# Nanobody substitutions at the surface of a Lachnospiraceae protein

The target is a nuclease-associated modular DNA-binding 1 domain-containing protein from Lachnospiraceae: MGKTRKLNQLDYETGKVIRTFSSLSEACDEFGISLYNIWHAIEKKNGIMPIKKLRFEYAEERVNNTKRKVKQLDYETGELIETYNNMEDAASDNFISVKALRKALSKRDGYMPVAKLRFEFI

The starting binder is a nanobody: QVQLVESGGGSVQPGESLRLSCQASGRSVSELQMAWYRQAPGKQRELVARITGRGRAYYGDSAWGRFTISRDNTRNTVYLQMTSLNVEDTAVYYCNGREMLEDDDIPPDQYWGRGTQVTVSS

Structure prediction before any mutation:
């Protein structure tokens, strides 16, 4: 059987999940893009296709990122403050949503300027 | 209605100690990011101490090594133990509670006590 991986379309600016496609081919058909170009965007360009203002990720990768260990750094200096077994623990300890933490890690190099928090995957 | 009520302020001589209390109602102190701030006349309000969900303490530069923040969930109260007080510690001390941050682009709701005066003078 073919490699059918579910694909999230994300809001181009915010990274919020807009909808989920059952396959790359389904998204390609919807937006009139080639399999190579969408694959290349996901694998090499963080899912970003700037000309069409489209953004994608594999749906399973969102789950995998939730399980990864996270370290908290001092916002200004980068000194290690604490380590966490997963994003849920880091978010809970710091009174932030997992969504806000994921956005910081995936789109903002781990920085949260309003909260003055800084994180990295381990 | 979240309410925060500080107590324990007063006048002391340099070198003495005080313990401030902040009793919360309407929410559990375990559900909010609890902190102490202070503001001296003519100065900006500054963070004194913050306590995380796990109970880890984070201190501002002026408090490090002399002050201890703690939380008693049974009494729904946060404390600030202040030792080795000096004249520069004279300020109004405010209890603060911050809601979970859902999105770092949107400042979360915060709650403030009315403050308790601490005066250190010979």
């Amino acid at each position: 059987m073919g490699k059918t991986r579910k694909l999230n379309q994300l809001d181009y600016e915010t990274g919020k999940v807009i909808r989920t496609f059952s396959s790359l081919s389904e998204a390609c058909d919807e937006f009139g893009i080639s399999l190579y170009n969408i694959w290349h965007a996901i694998e090499k360009k963080n899912g970003i296709m700037p000309i069409k203002k489209l953004r994608f990720e594999y749906a399973e990768e969102r789950v995998n990122n939730t399980k990864r260990k996270v370290k908290q750094l001092d916002y200004e200096t980068g000194e290690l403050i604490e380590t966490y077994n997963n994003m849920e623990d880091a978010a809970s300890d710091n009174f932030i949503s997992v969504k806000a933490l994921r956005k910081a890690l995936s789109k903002r190099d781990g920085y949260m300027p309003v909260a003055k928090l800084r994180f990295e995957f381990i | 209605q979240v309410q925060l009520v500080e107590s324990g302020g007063g006048s002391v001589q340099p070198g003495e100690s005080l313990r401030l209390s902040c009793q919360a109602s309407g929410r559990s102190v375990s559900e909010l990011q609890m902190a102490w701030y202070r503001q001296a006349p003519g100065k900006q309000r500054e963070l004194v101490a913050r306590i995380t969900g796990r109970g880890r303490a984070y201190y501002g530069d002026s408090a490090w090594g002399r002050f201890t923040i703690s939380r008693d969930n049974t009494r729904n109260t946060v404390y600030l133990q202040m030792t080795s007080l000096n004249v520069e510690d004279t300020a109004v001390y405010y209890c603060n509670g911050r809601e979970m941050l859902e999105d770092d682009d949107i400042p979360p709701d915060q709650y403030w006590g009315r403050g308790t005066q601490v005066t250190v003078s010979s």

Each chain is numbered sequentially. The binder's CDR2 meets an acidic patch around the target's helical D93, while CDR3 follows the target loop F95–S97 toward the basic K103 and R108. All structures and binding effects here are computed predictions, not experimental findings. Each mutant is built on and compared with the baseline, the best design so far.

## The central loop and its flanks

M100Q + L101P alters two CDR3 residues: M100 rests against target F95 and I96, and L101 pairs its backbone with target F95 and S97. Judged against the baseline, predicted binding is greatly diminished. No reliable pose emerges, plausibly because proline lacks the amide hydrogen used in backbone pairing.

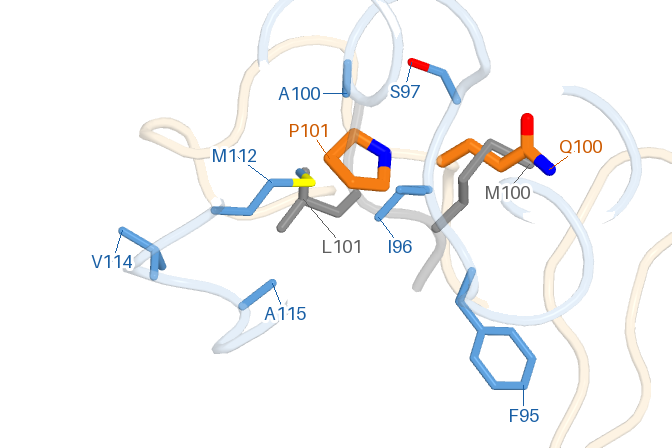
M100Q + L101P near target F95, I96 and S97, with old side chains gray, new ones orange and target residues blue. In every panel, a dashed line is a polar contact in that particular model; the description keeps to bonds found in a majority of the models.

R54F + L101I changes the same leucine and an arginine contacting target E82, Y84 and D93. The change seems to help predicted binding, and this mutant becomes the baseline. F54 lies against target D89, S92 and D93, while I101 preserves the pairing. Aromatic packing on the helix may outweigh the lost salt bridge to target E82, although neither substitution is isolated.

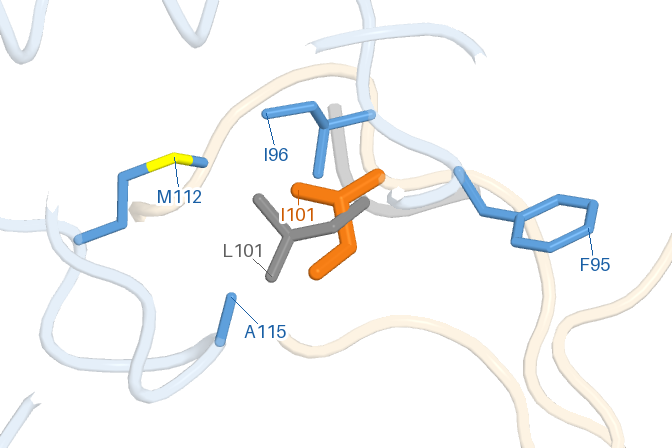
L101I beside target F95, I96 and A115, with the old binder overlaid on the new pose.

S30P + D103Y replaces a CDR1 serine grazing target Y12 and F95, and a CDR3 aspartate salt-bridged to target K103. The pair can be called a predicted loss. P30 reaches target I48, but the bridge disappears and binder D104 releases target V114, probably the larger effects.

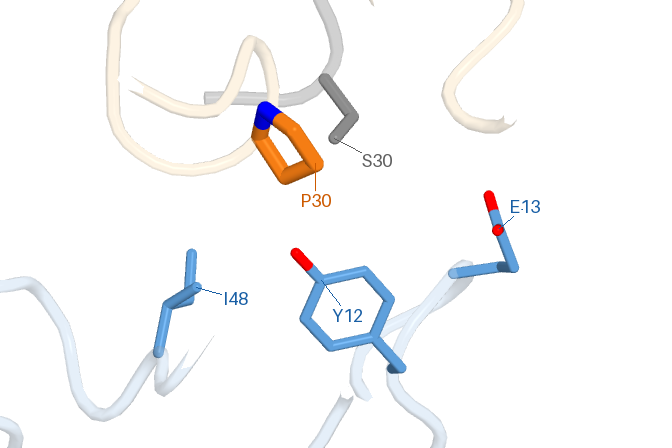
S30P near target Y12, E13 and I48.

F54L + R56Y exchanges the ring on the helix and an arginine bridging target E82 and D93. The computed change in binding is a large decrease. L54 retains only target D93, which Y56 merely brushes, suggesting that both packing and charge complementarity suffer.

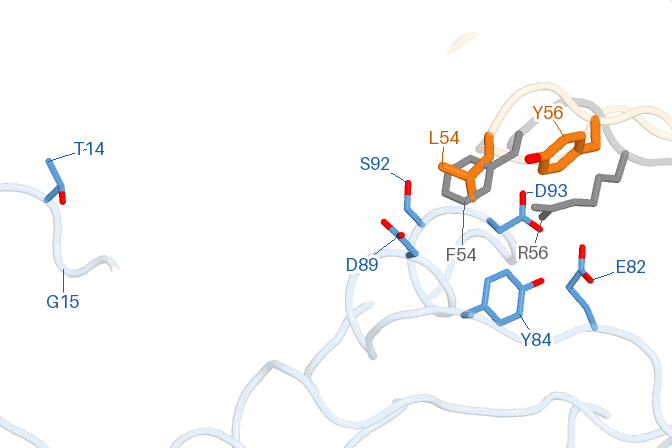
F54L + R56Y near target E82, D89, S92 and D93.

## The CDR1 edge

S30L + L32E changes two residues lightly touching target F95. According to the prediction, this mutant binds worse than the baseline. L30 meets target P50 and E32 remains marginal, while binder G53 loses its hydrogen bonds to target D93. The peripheral gain may come at CDR2's expense.

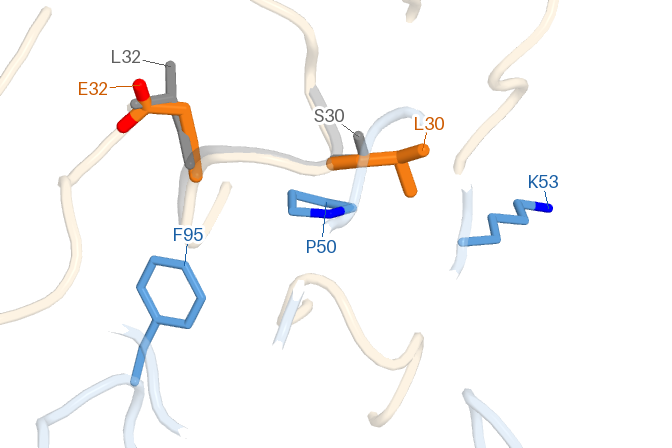
S30L + L32E near target P50 and F95, with the old binder overlaid on the new pose.

S30R + E99K + D103Y alters the edge serine, a glutamate skimming target F95, and the partner of target K103. The modelled binding verdict is unfavorable. R30 hydrogen-bonds to target Y12 but approaches the like-charged target R55, and K99 stays peripheral. Binder D104 again leaves target V114, now for K103 and R108, a possibly costly departure shared by both Y103 mutants.

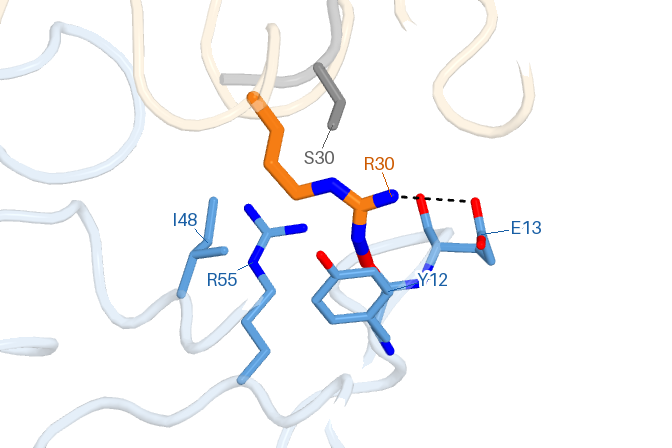
S30R near target Y12 and R55.

## The helix face and basic patch

T52F + D105E replaces a threonine hydrogen-bonded to target D93 and an aspartate bridging target K103 and R108. Against the baseline, the pair confers improved predicted binding and is carried forward. F52 covers target D93 and N94, E105 keeps both bridges, and binder R56 gains a hydrogen bond to target Q72. Broader packing, longer acidic reach or both could be responsible.

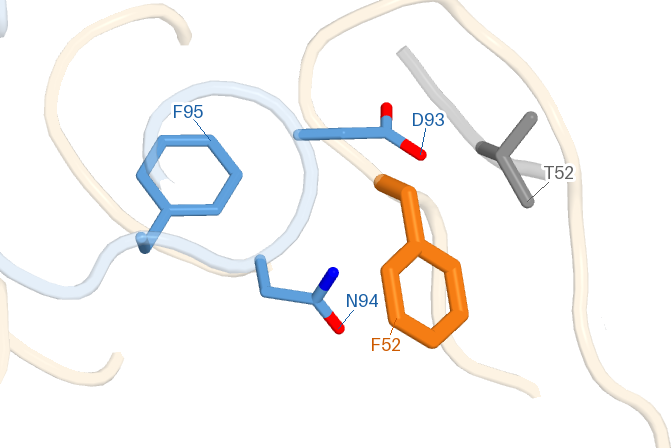
T52F beside target D93, N94 and F95.

F52I + R56K + I101V changes that new ring, the arginine engaging target Q72, E82, Y84 and D93, and the isoleucine against target I96. The combination seems to hurt modelled binding severely. V101 preserves its contacts, but I52 and K56 hold only target D93, and binder G53 loses its hydrogen bonds. Lysine's charge alone may not replace arginine's branched hydrogen bonding.

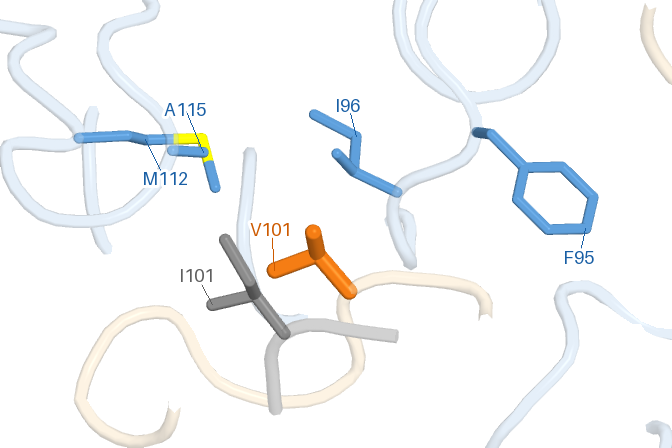
I101V near target F95, I96 and M112.

G53D + R56L + R98K alters the same arginine, the glycine bonded to target D93, and a CDR3 arginine bonded to the target backbone at N94 and F95. This counts as a heavy predicted loss. Without a dependable pose the cause is uncertain, though adding an acid and removing a base beside acidic target residues should be unfavorable.

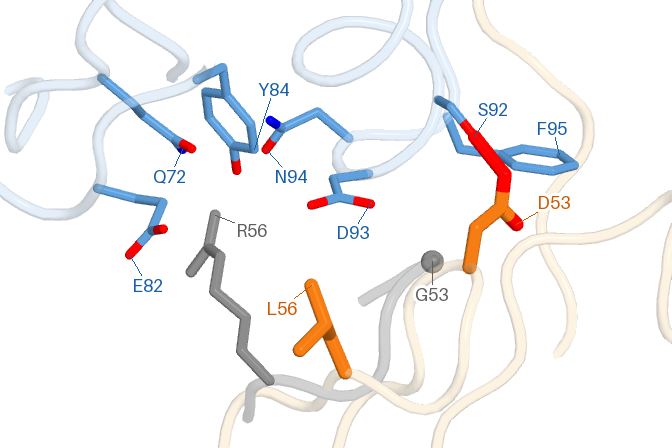
G53D + R56L near target Q72, E82, Y84 and D93.

F52T + I101L restores two starting residues, replacing the ring on target D93 and N94 and the isoleucine on target I96. Computed binding decreases sharply. L101 keeps the backbone pairing, but T52 scarcely reaches the helix and binder G53 loses its bonds there. As with F52I, removing the ring may unseat CDR2.

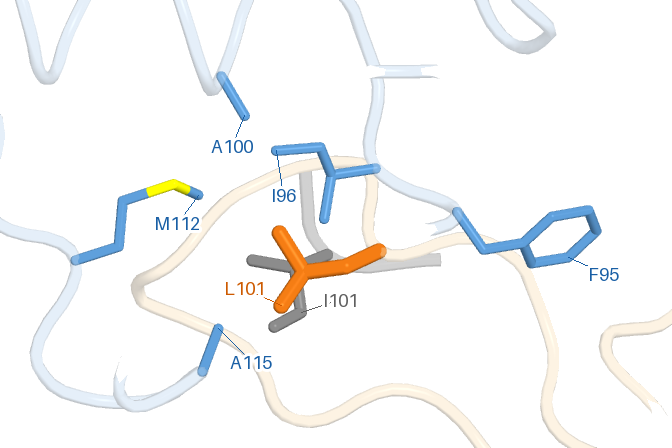
I101L near target F95, I96 and A115.

## The acidic stretch of CDR3 and its CDR2 neighbors

E99D + D104Q shortens the glutamate near target F95 and neutralizes an aspartate bonded to the target backbone at V114 and A115. The prediction has this mutant binding worse than the baseline. D99 remains marginal and Q104 keeps only its packing against target M112, so the lost hydrogen bonds are the likely cost.

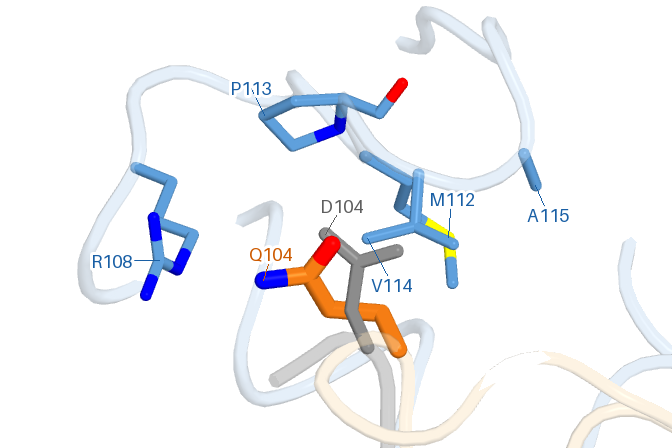
D104Q near target M112, V114 and A115.

G55Y + I101T + E102D changes a glycine grazing target D93, the isoleucine on target I96, and a glutamate whose backbone bonds to target S97. The predicted verdict is strongly unfavorable. T101 keeps its contacts and D102 bonds to target S97, but Y55 adds little, and binder F54 leaves target D89 and S92. Bulk at position 55 may distort CDR2.

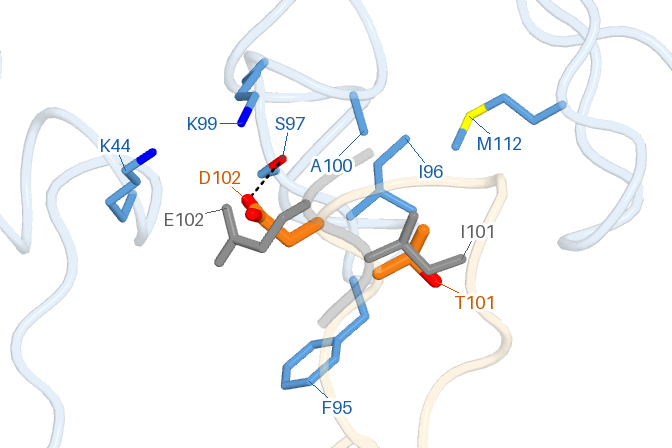
I101T + E102D along target F95, I96 and S97.

I51L + R56D + D103E alters the arginine on the acidic patch and two lightly engaged residues, I51 near target F95 and D103, now just grazing target A100 and K103. Relative to the baseline, expected binding is diminished. L51 changes little and E103 bridges to target K99, but D56 loses the arginine's network and probably repels target E82.

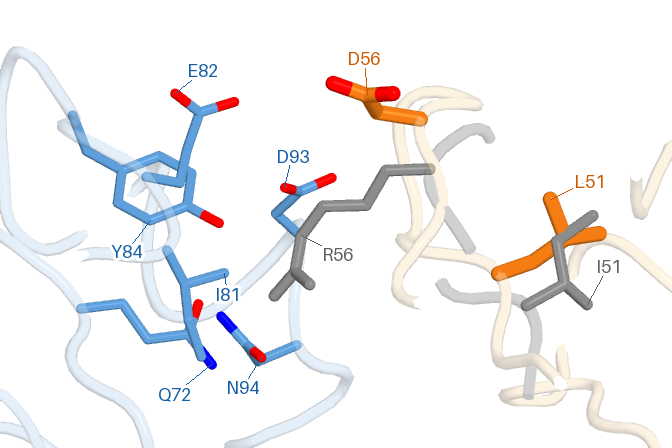
I51L + R56D near target Q72, E82, Y84 and D93.

## Around target D93 and F95

G53Y + F54Q + D103L replaces the glycine bonded to target D93, the ring on target I48, D89, S92 and D93, and that lightly engaged aspartate. The change seems to hurt predicted binding greatly. Y53 keeps the backbone bonds and L103 meets target K99, but Q54 holds only target D93, suggesting that lost aromatic packing contributes.

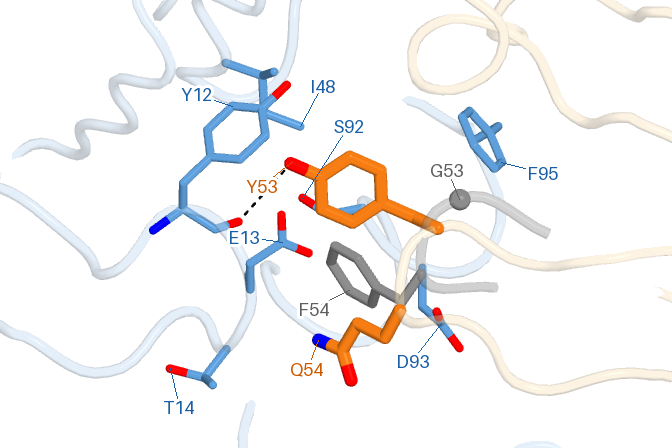
G53Y + F54Q near target I48, S92, D93 and F95.

G53R + F54W enlarges the same two helix-contacting residues. This rates as a large predicted loss. R53 adds contacts with target S92 and F95, and W54 keeps the helix contacts, though not target I48. These contacts do not explain so large a decline.

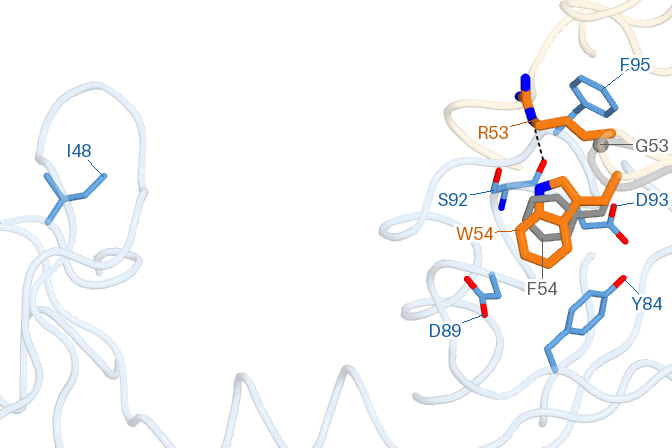
G53R + F54W near target I48, D89, S92 and D93.

S28T + L32F + M100Q changes a serine without a stable partner, a leucine brushing target F95, and the methionine on target F95 and I96. Computed binding increases, and the mutant becomes the baseline. T28 and F32 make only glancing contact, while Q100 extends its packing to target S97. Credit cannot be apportioned, but glutamine's acceptance here points to proline as the problem in M100Q + L101P.

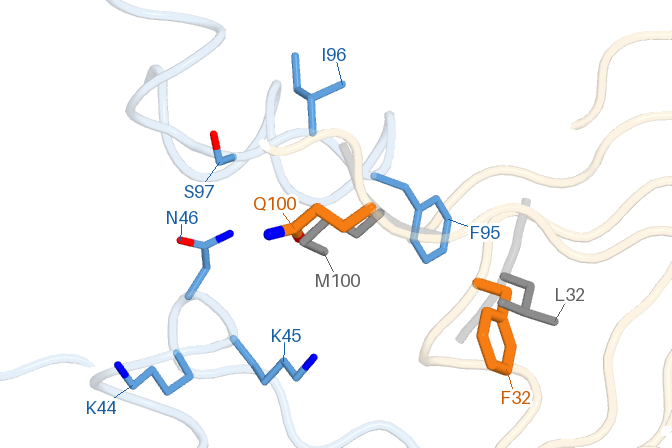
L32F + M100Q near target K45, F95, I96 and S97.

## The whole interface

The best design carries S28T + L32F + T52F + R54F + M100Q + L101I + D105E and is predicted, with a confident interface, to bind far better than the start: QVQLVESGGGSVQPGESLRLSCQASGRTVSEFQMAWYRQAPGKQRELVARIFGFGRAYYGDSAWGRFTISRDNTRNTVYLQMTSLNVEDTAVYYCNGREQIEDDEIPPDQYWGRGTQVTVSS

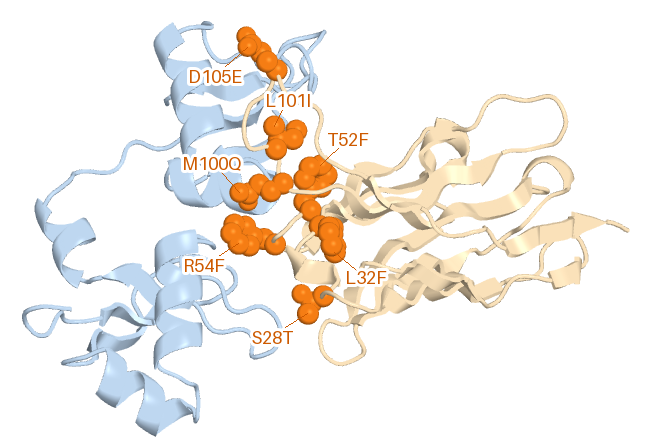
The final complex, with the target pale blue, the binder pale orange and side chains differing from the start as orange spheres.

The predictions favor a CDR2 that surrounds target D93, with phenylalanines at binder positions 52 and 54, glycine at 53 and arginine at 56. Along target F95–S97, they favor binder R98 for hydrogen bonding, glutamine or methionine at 100, and isoleucine at 101 with its backbone paired. Acids at binder positions 103 and 105 suit target K103 and R108, while binder D104 holds the target backbone at V114 and A115.

Because substitutions come in groups, these preferences remain inferences. The predictions disfavor replacing binder R56 or F54, enlarging G53 or G55, placing proline at 101, neutralizing D103 or D104, and gaining peripheral contacts at the cost of the backbone bonds to target D93.